# Side-chain changes in a minibinder against acyl carrier protein phosphodiesterase

The target was acyl carrier protein phosphodiesterase from Salmonella dublin.

Target sequence: MNFLAHLHLAHLADSSLSGNLLADFVRGNPATHYPPDVVEGIYMHRRIDVMTDNLPEVREAREWFRHETRRVAPITLDVMWDHFLSRHWTQISPDFPLQAFVAYAHAQVATILPDSPPRFVNLNDYLWSEKWLERYRDMDFIQNVLNGMANRRPRLDALRDSWYDLDAHYDALEERFWHFYPRMMAQAARKAL

Starting minibinder sequence: MKGLTPAQKIAVFKQTFKNLILRLKQLRRDYRAYKRAGDYGRGYTFAAAMTDVVETRLRRLKRKSEKLLSPEQVGEVERYAQGVRNA

Every structure and binding effect described here was predicted by computation, and none was measured.

## Step 1: R42Y

R42Y, in the binder's second helix, left predicted binding about the same. The arginine had formed a salt bridge with target E175 and rested against target W178. Tyrosine gave up the salt bridge but stayed against W178, made a hydrogen bond to it and reached target H179. Other contacts shifted too, with both gains and losses. An aromatic, hydrogen-bonding side chain apparently served about as well as a charged one, and the starting design remained the baseline.

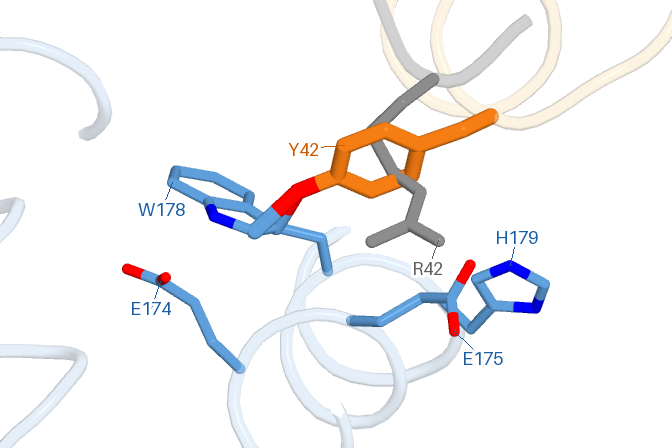
R42Y beside target E174, E175, W178 and H179, with the old side chain in gray, the new one in orange and target residues in blue. The close-ups each come from a single predicted structure, whose polar contacts are dashed; the text counts only contacts that most of the models share.

## Step 2: R23E and R42M

Together, R23E in the first helix and R42M in the second were predicted to impair binding. Binder R23 had lain against target P94 and donated a hydrogen bond to the backbone of target Q91, which a charged glutamate could not do. Methionine likewise could not replace the salt bridge from binder R42 to target E175. The variant could not be placed reliably on the target, so these explanations were tentative, and neither mutation could be singled out. Both were dropped.

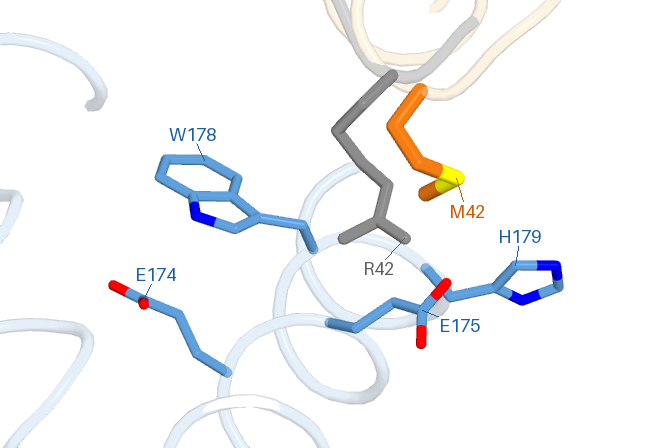
The R42M mutation with target E174, E175, W178 and H179.

## Step 3: R23L and F46Q

The pair R23L and F46Q came out behind in the prediction. Binder F46, in the second helix, had spread its ring across target Q91, I92, W178 and P182, a largely nonpolar patch that probably suited glutamine poorly. Leucine at binder position 23 also had no side-chain donor for the target Q91 backbone. With the modelled complex uncertain, the share of each mutation was unknown, and the baseline stood.

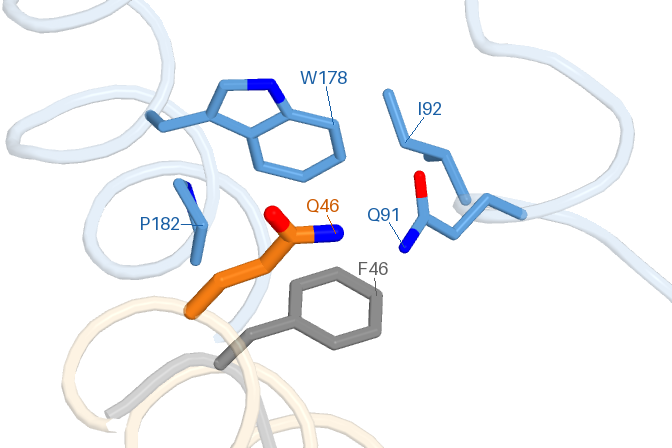
F46Q shown among target Q91, I92, W178 and P182.

## Step 4: R60F

R60F, farther along the second helix, was predicted to impair binding. The arginine had occupied a mixed environment. It formed hydrogen bonds to the target backbone at L12 and A189 and a salt bridge with target D14, but it also lay against the like-charged target K191. Phenylalanine removed that repulsion along with all side-chain hydrogen bonding, plausibly a poor exchange at a polar site. No dependable bound arrangement emerged to confirm this, and the mutation was not kept.

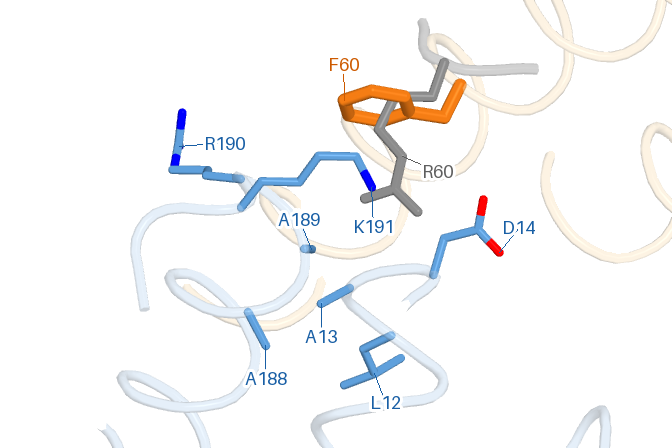
R60F and its target surroundings, including L12, D14, A189 and K191.

## Step 5: R60Q

R60Q came out behind the baseline in the prediction. Glutamine could still donate hydrogen bonds and would not repel target K191, although it forfeited the salt bridge with target D14. Its actual contacts were unresolved because the binder's placement was uncertain. Being neutral and polar was evidently not enough at this position, and the starting design was retained.

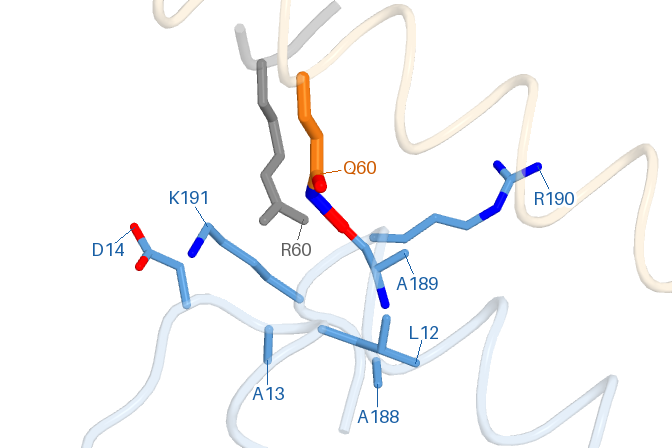
R60Q near target L12, D14, A189 and K191.

## Step 6: F46Y

With F46Y, predicted binding was essentially unchanged. Tyrosine preserved the aromatic ring that had met target Q91, I92, W178 and P182, and added a hydroxyl. The result suggested that the ring was the useful feature, but the model of the complex was too doubtful to show whether it sat in the same way. The baseline kept F46.

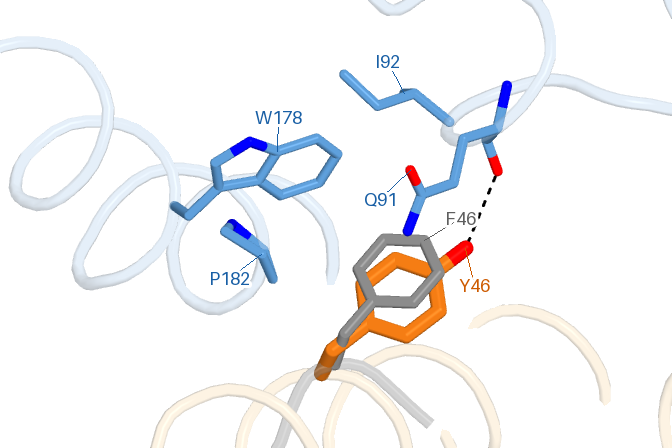
F46Y with target Q91, I92, W178 and P182.

## Step 7: R60N

R60N was predicted to improve binding greatly, and it became the new baseline. Asparagine kept the hydrogen bond to the backbone of target A189. It lost the bond to the target L12 backbone and the salt bridge with target D14, but it also ended the close approach of like charges at target K191.

Charge relief alone could not explain the gain, since phenylalanine and glutamine were also neutral. A more likely reading was that length mattered as well. Asparagine, one methylene shorter than glutamine, may have held its amide at a comfortable distance from the target backbone without crowding the site.

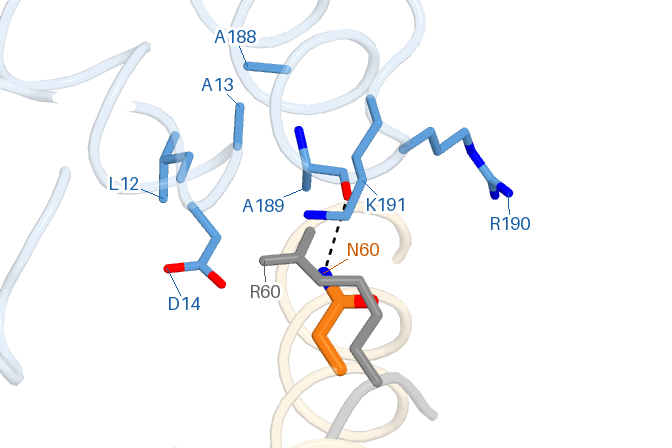
R60N amid target residues that include L12, D14, A189 and K191.

## Step 8: N19Q and L68T

N19Q and L68T together came out level with the R60N baseline in the prediction. Binder N19, in the first helix, had only grazed target D95, and the longer glutamine made fuller contact with it. Position 68, in the second helix, had no lasting contact with the target as either leucine or threonine. Binder R42 meanwhile shifted from target W178 to E175. The changes brought no evident net benefit, and neither mutation was carried forward.

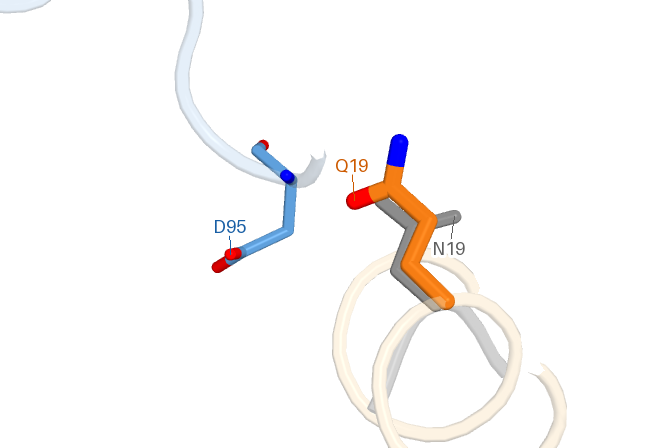
The N19Q mutation beside target D95.

## Step 9: F46N

F46N came out far behind in the prediction and was discarded. In this baseline, the phenylalanine had touched target Q91 and W178, whereas asparagine reached only W178. The effect extended along the helix, as binder T56 lost contact with target R190 and binder N60 lost its hydrogen bond to the target A189 backbone. New contacts from binder L20, R23 and R42 did not compensate. Taken with the tolerance of tyrosine, this suggested that a large aromatic side chain at position 46 helped seat the whole helix.

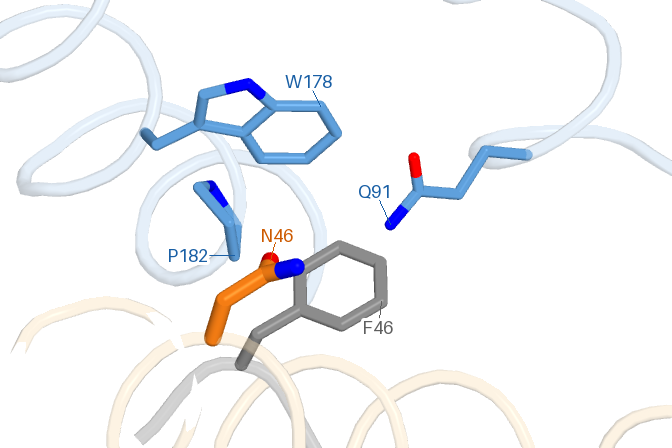
F46N facing target Q91, W178 and P182.

## Step 10: M50Y and T56W

M50Y and T56W, both in the second helix, were predicted to impair binding severely. Binder M50 had rested on target M185, and binder T56 on target A189 and R190. Both replacements introduced bulky, rigid rings where the helix already met the target, so crowding was a plausible cause. The prediction gave no trustworthy geometry with which to check this or to separate the mutations. Neither was kept.

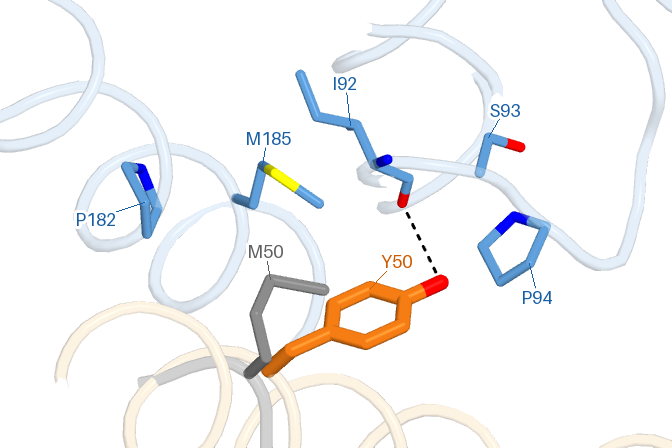
M50Y with target I92, S93, P94, P182 and M185.

## Step 11: N19Y

The N19Y variant fell behind the baseline in the prediction. Where asparagine had scarcely reached target D95, tyrosine lay against target P94 and D95 and formed a hydrogen bond to the D95 backbone. Elsewhere, binder R42 gained a salt bridge with target E174, while binder R57 lost its contact with target L12. The contacts, mostly gains, did not readily explain the decline. N19 was retained.

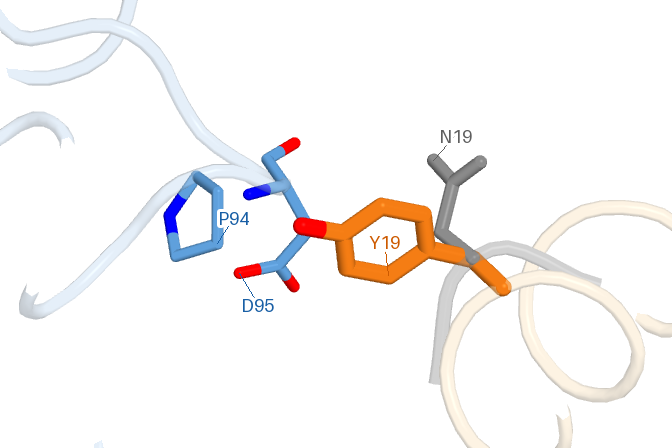
N19Y alongside target P94 and D95.

## Step 12: R23H

R23H came out far ahead in the prediction and joined R60N in the baseline. Histidine stayed against target P94 but gave up the arginine's hydrogen bond to the target Q91 backbone. Its neighbours in the first helix gained contacts, with binder N19 forming a hydrogen bond to the backbone of target D95 and binder L20 settling against the same residue. A compact ring is a good partner for proline, and replacing the long arginine may have let this part of the helix fit the target loop more closely.

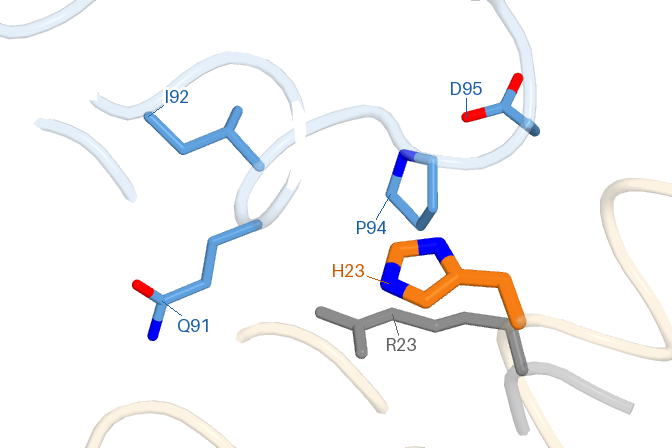
R23H with target Q91, I92, P94 and D95.

## Step 13: T16R and T56V

The combination of T16R and T56V was predicted to impair binding. Position 16, in the first helix, made no persistent contact with the target before or after. Valine, similar in shape to threonine, preserved the contacts of binder position 56 with target A189 and R190, and binder R42 gained contact with target E175. These contacts left the result unexplained. Either the added charge at 16 or the missing hydroxyl at 56 might have contributed, and both mutations were set aside.

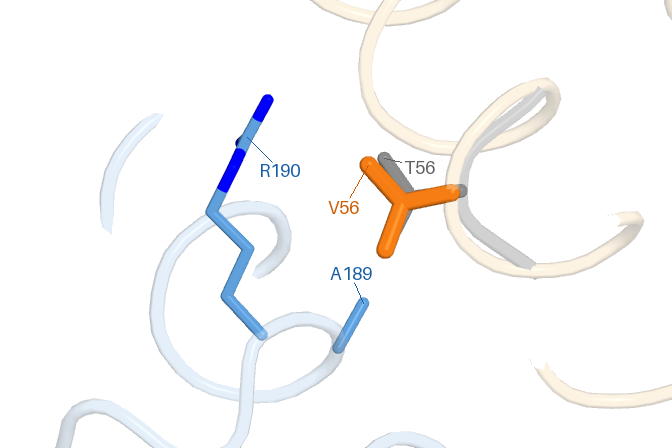
T56V next to target A189 and R190.

## Step 14: A49I and M50V

A49I and M50V, adjacent in the second helix, were predicted to improve binding, and both entered the baseline. Binder A49 had only brushed target P182, whereas isoleucine lay against target P182 and R183. At binder position 50, the methionine's contact with target M185 gave way to a light touch of valine on P182 and M185. Binder F46 also regained contact with target I92. Moving nonpolar bulk from position 50 to 49 may have improved the fit around P182, although neither mutation was tested alone.

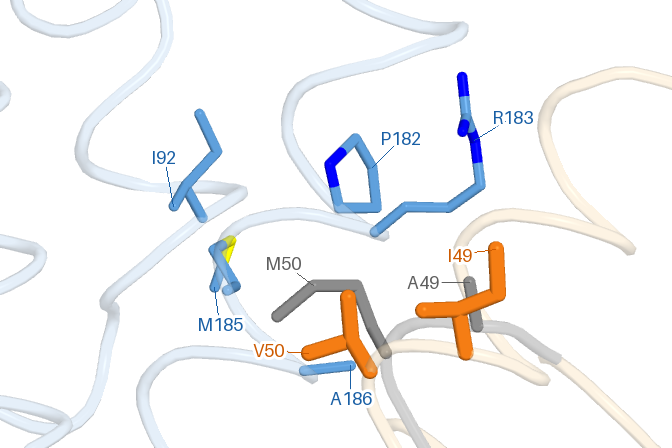
A49I and M50V with target I92, P182, R183, M185 and A186.

## Step 15: L20K

L20K, in the first helix, came out behind the new baseline in the prediction. Leucine had rested against target D95, and lysine formed a salt bridge with it. However, binder R57 lost its own salt bridge with D95 and instead made hydrogen bonds to target H11 and the L12 backbone. Binder N19 lost its bond to the D95 backbone, and binder K64 its salt bridge with target D14. The lysine appeared to compete for an acid that already had a partner, so the new ion pair came at the expense of an existing network. L20 stayed.

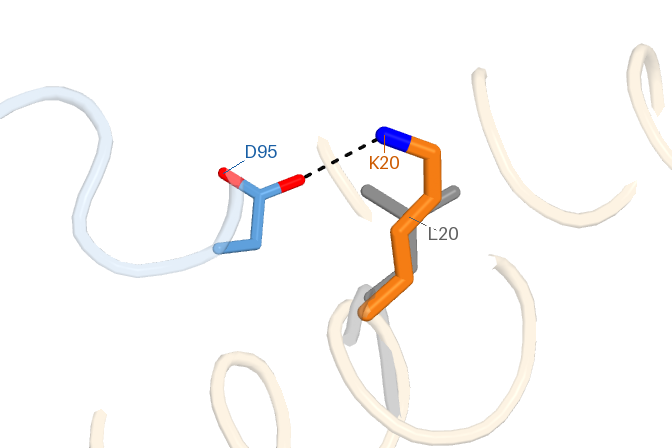
L20K beside target D95.

## Step 16: S65A

S65A made no appreciable difference to predicted binding. Neither serine nor alanine at this second-helix position was in sustained contact with the target. Alanine generally favors helix formation, but no benefit showed here, and the baseline kept serine.

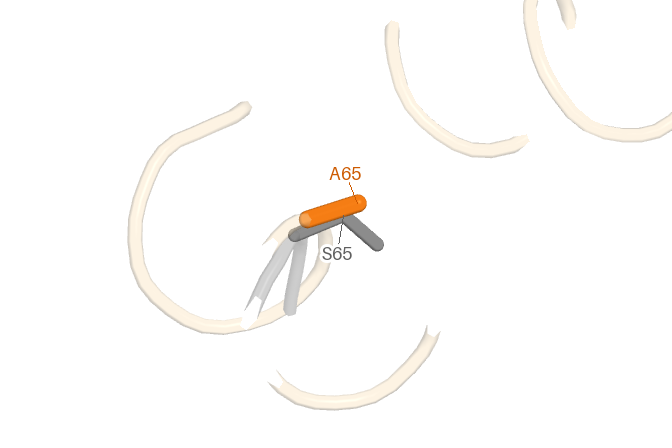
S65A, with no target residue near enough to be drawn.

## The design with R23H, A49I, M50V and R60N

The best design of the series carried R23H, A49I, M50V and R60N. It came out far ahead of the starting design in the prediction, and its interface was modelled with confidence.

Final sequence: MKGLTPAQKIAVFKQTFKNLILHLKQLRRDYRAYKRAGDYGRGYTFAAIVTDVVETRLRNLKRKSEKLLSPEQVGEVERYAQGVRNA

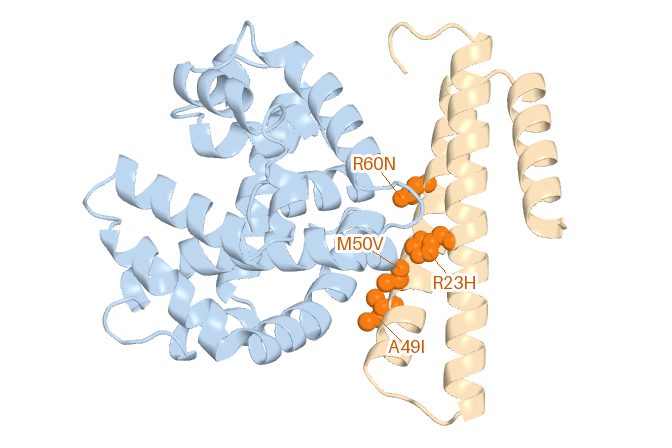
The whole final complex, with the target in pale blue, the binder in pale orange and the side chains changed by R23H, A49I, M50V and R60N as orange spheres.

## What the predictions favored for this target

The binder's second helix carried most of the interface. The predictions favored an aromatic ring at position 46, against target Q91, I92, W178 and P182. Beside it, the branched nonpolar pair I49 and V50 was preferred, with I49 covering target P182 and R183 and the unchanged V53 covering M185 and A186. T56 remained against target A189 and R190, and position 60 did best with a short, neutral amide bonded to the A189 backbone. Salt bridges joined binder D52 to target R190, binder R57 to target D95 and binder K64 to target D14, although these binder positions were never varied. Position 42 accepted arginine or tyrosine beside target W178.

On the first helix, the predictions favored histidine at position 23 against target P94, with N19 and L20 left to engage target D95.

They disfavored a small polar residue at binder position 46, phenylalanine or glutamine at 60, tyrosine at 19, a competing positive charge at 20, and large rings placed together at 50 and 56. Across the series, a side chain's fit with its neighbours appeared to matter more to predicted binding than any hydrogen bond or salt bridge it added.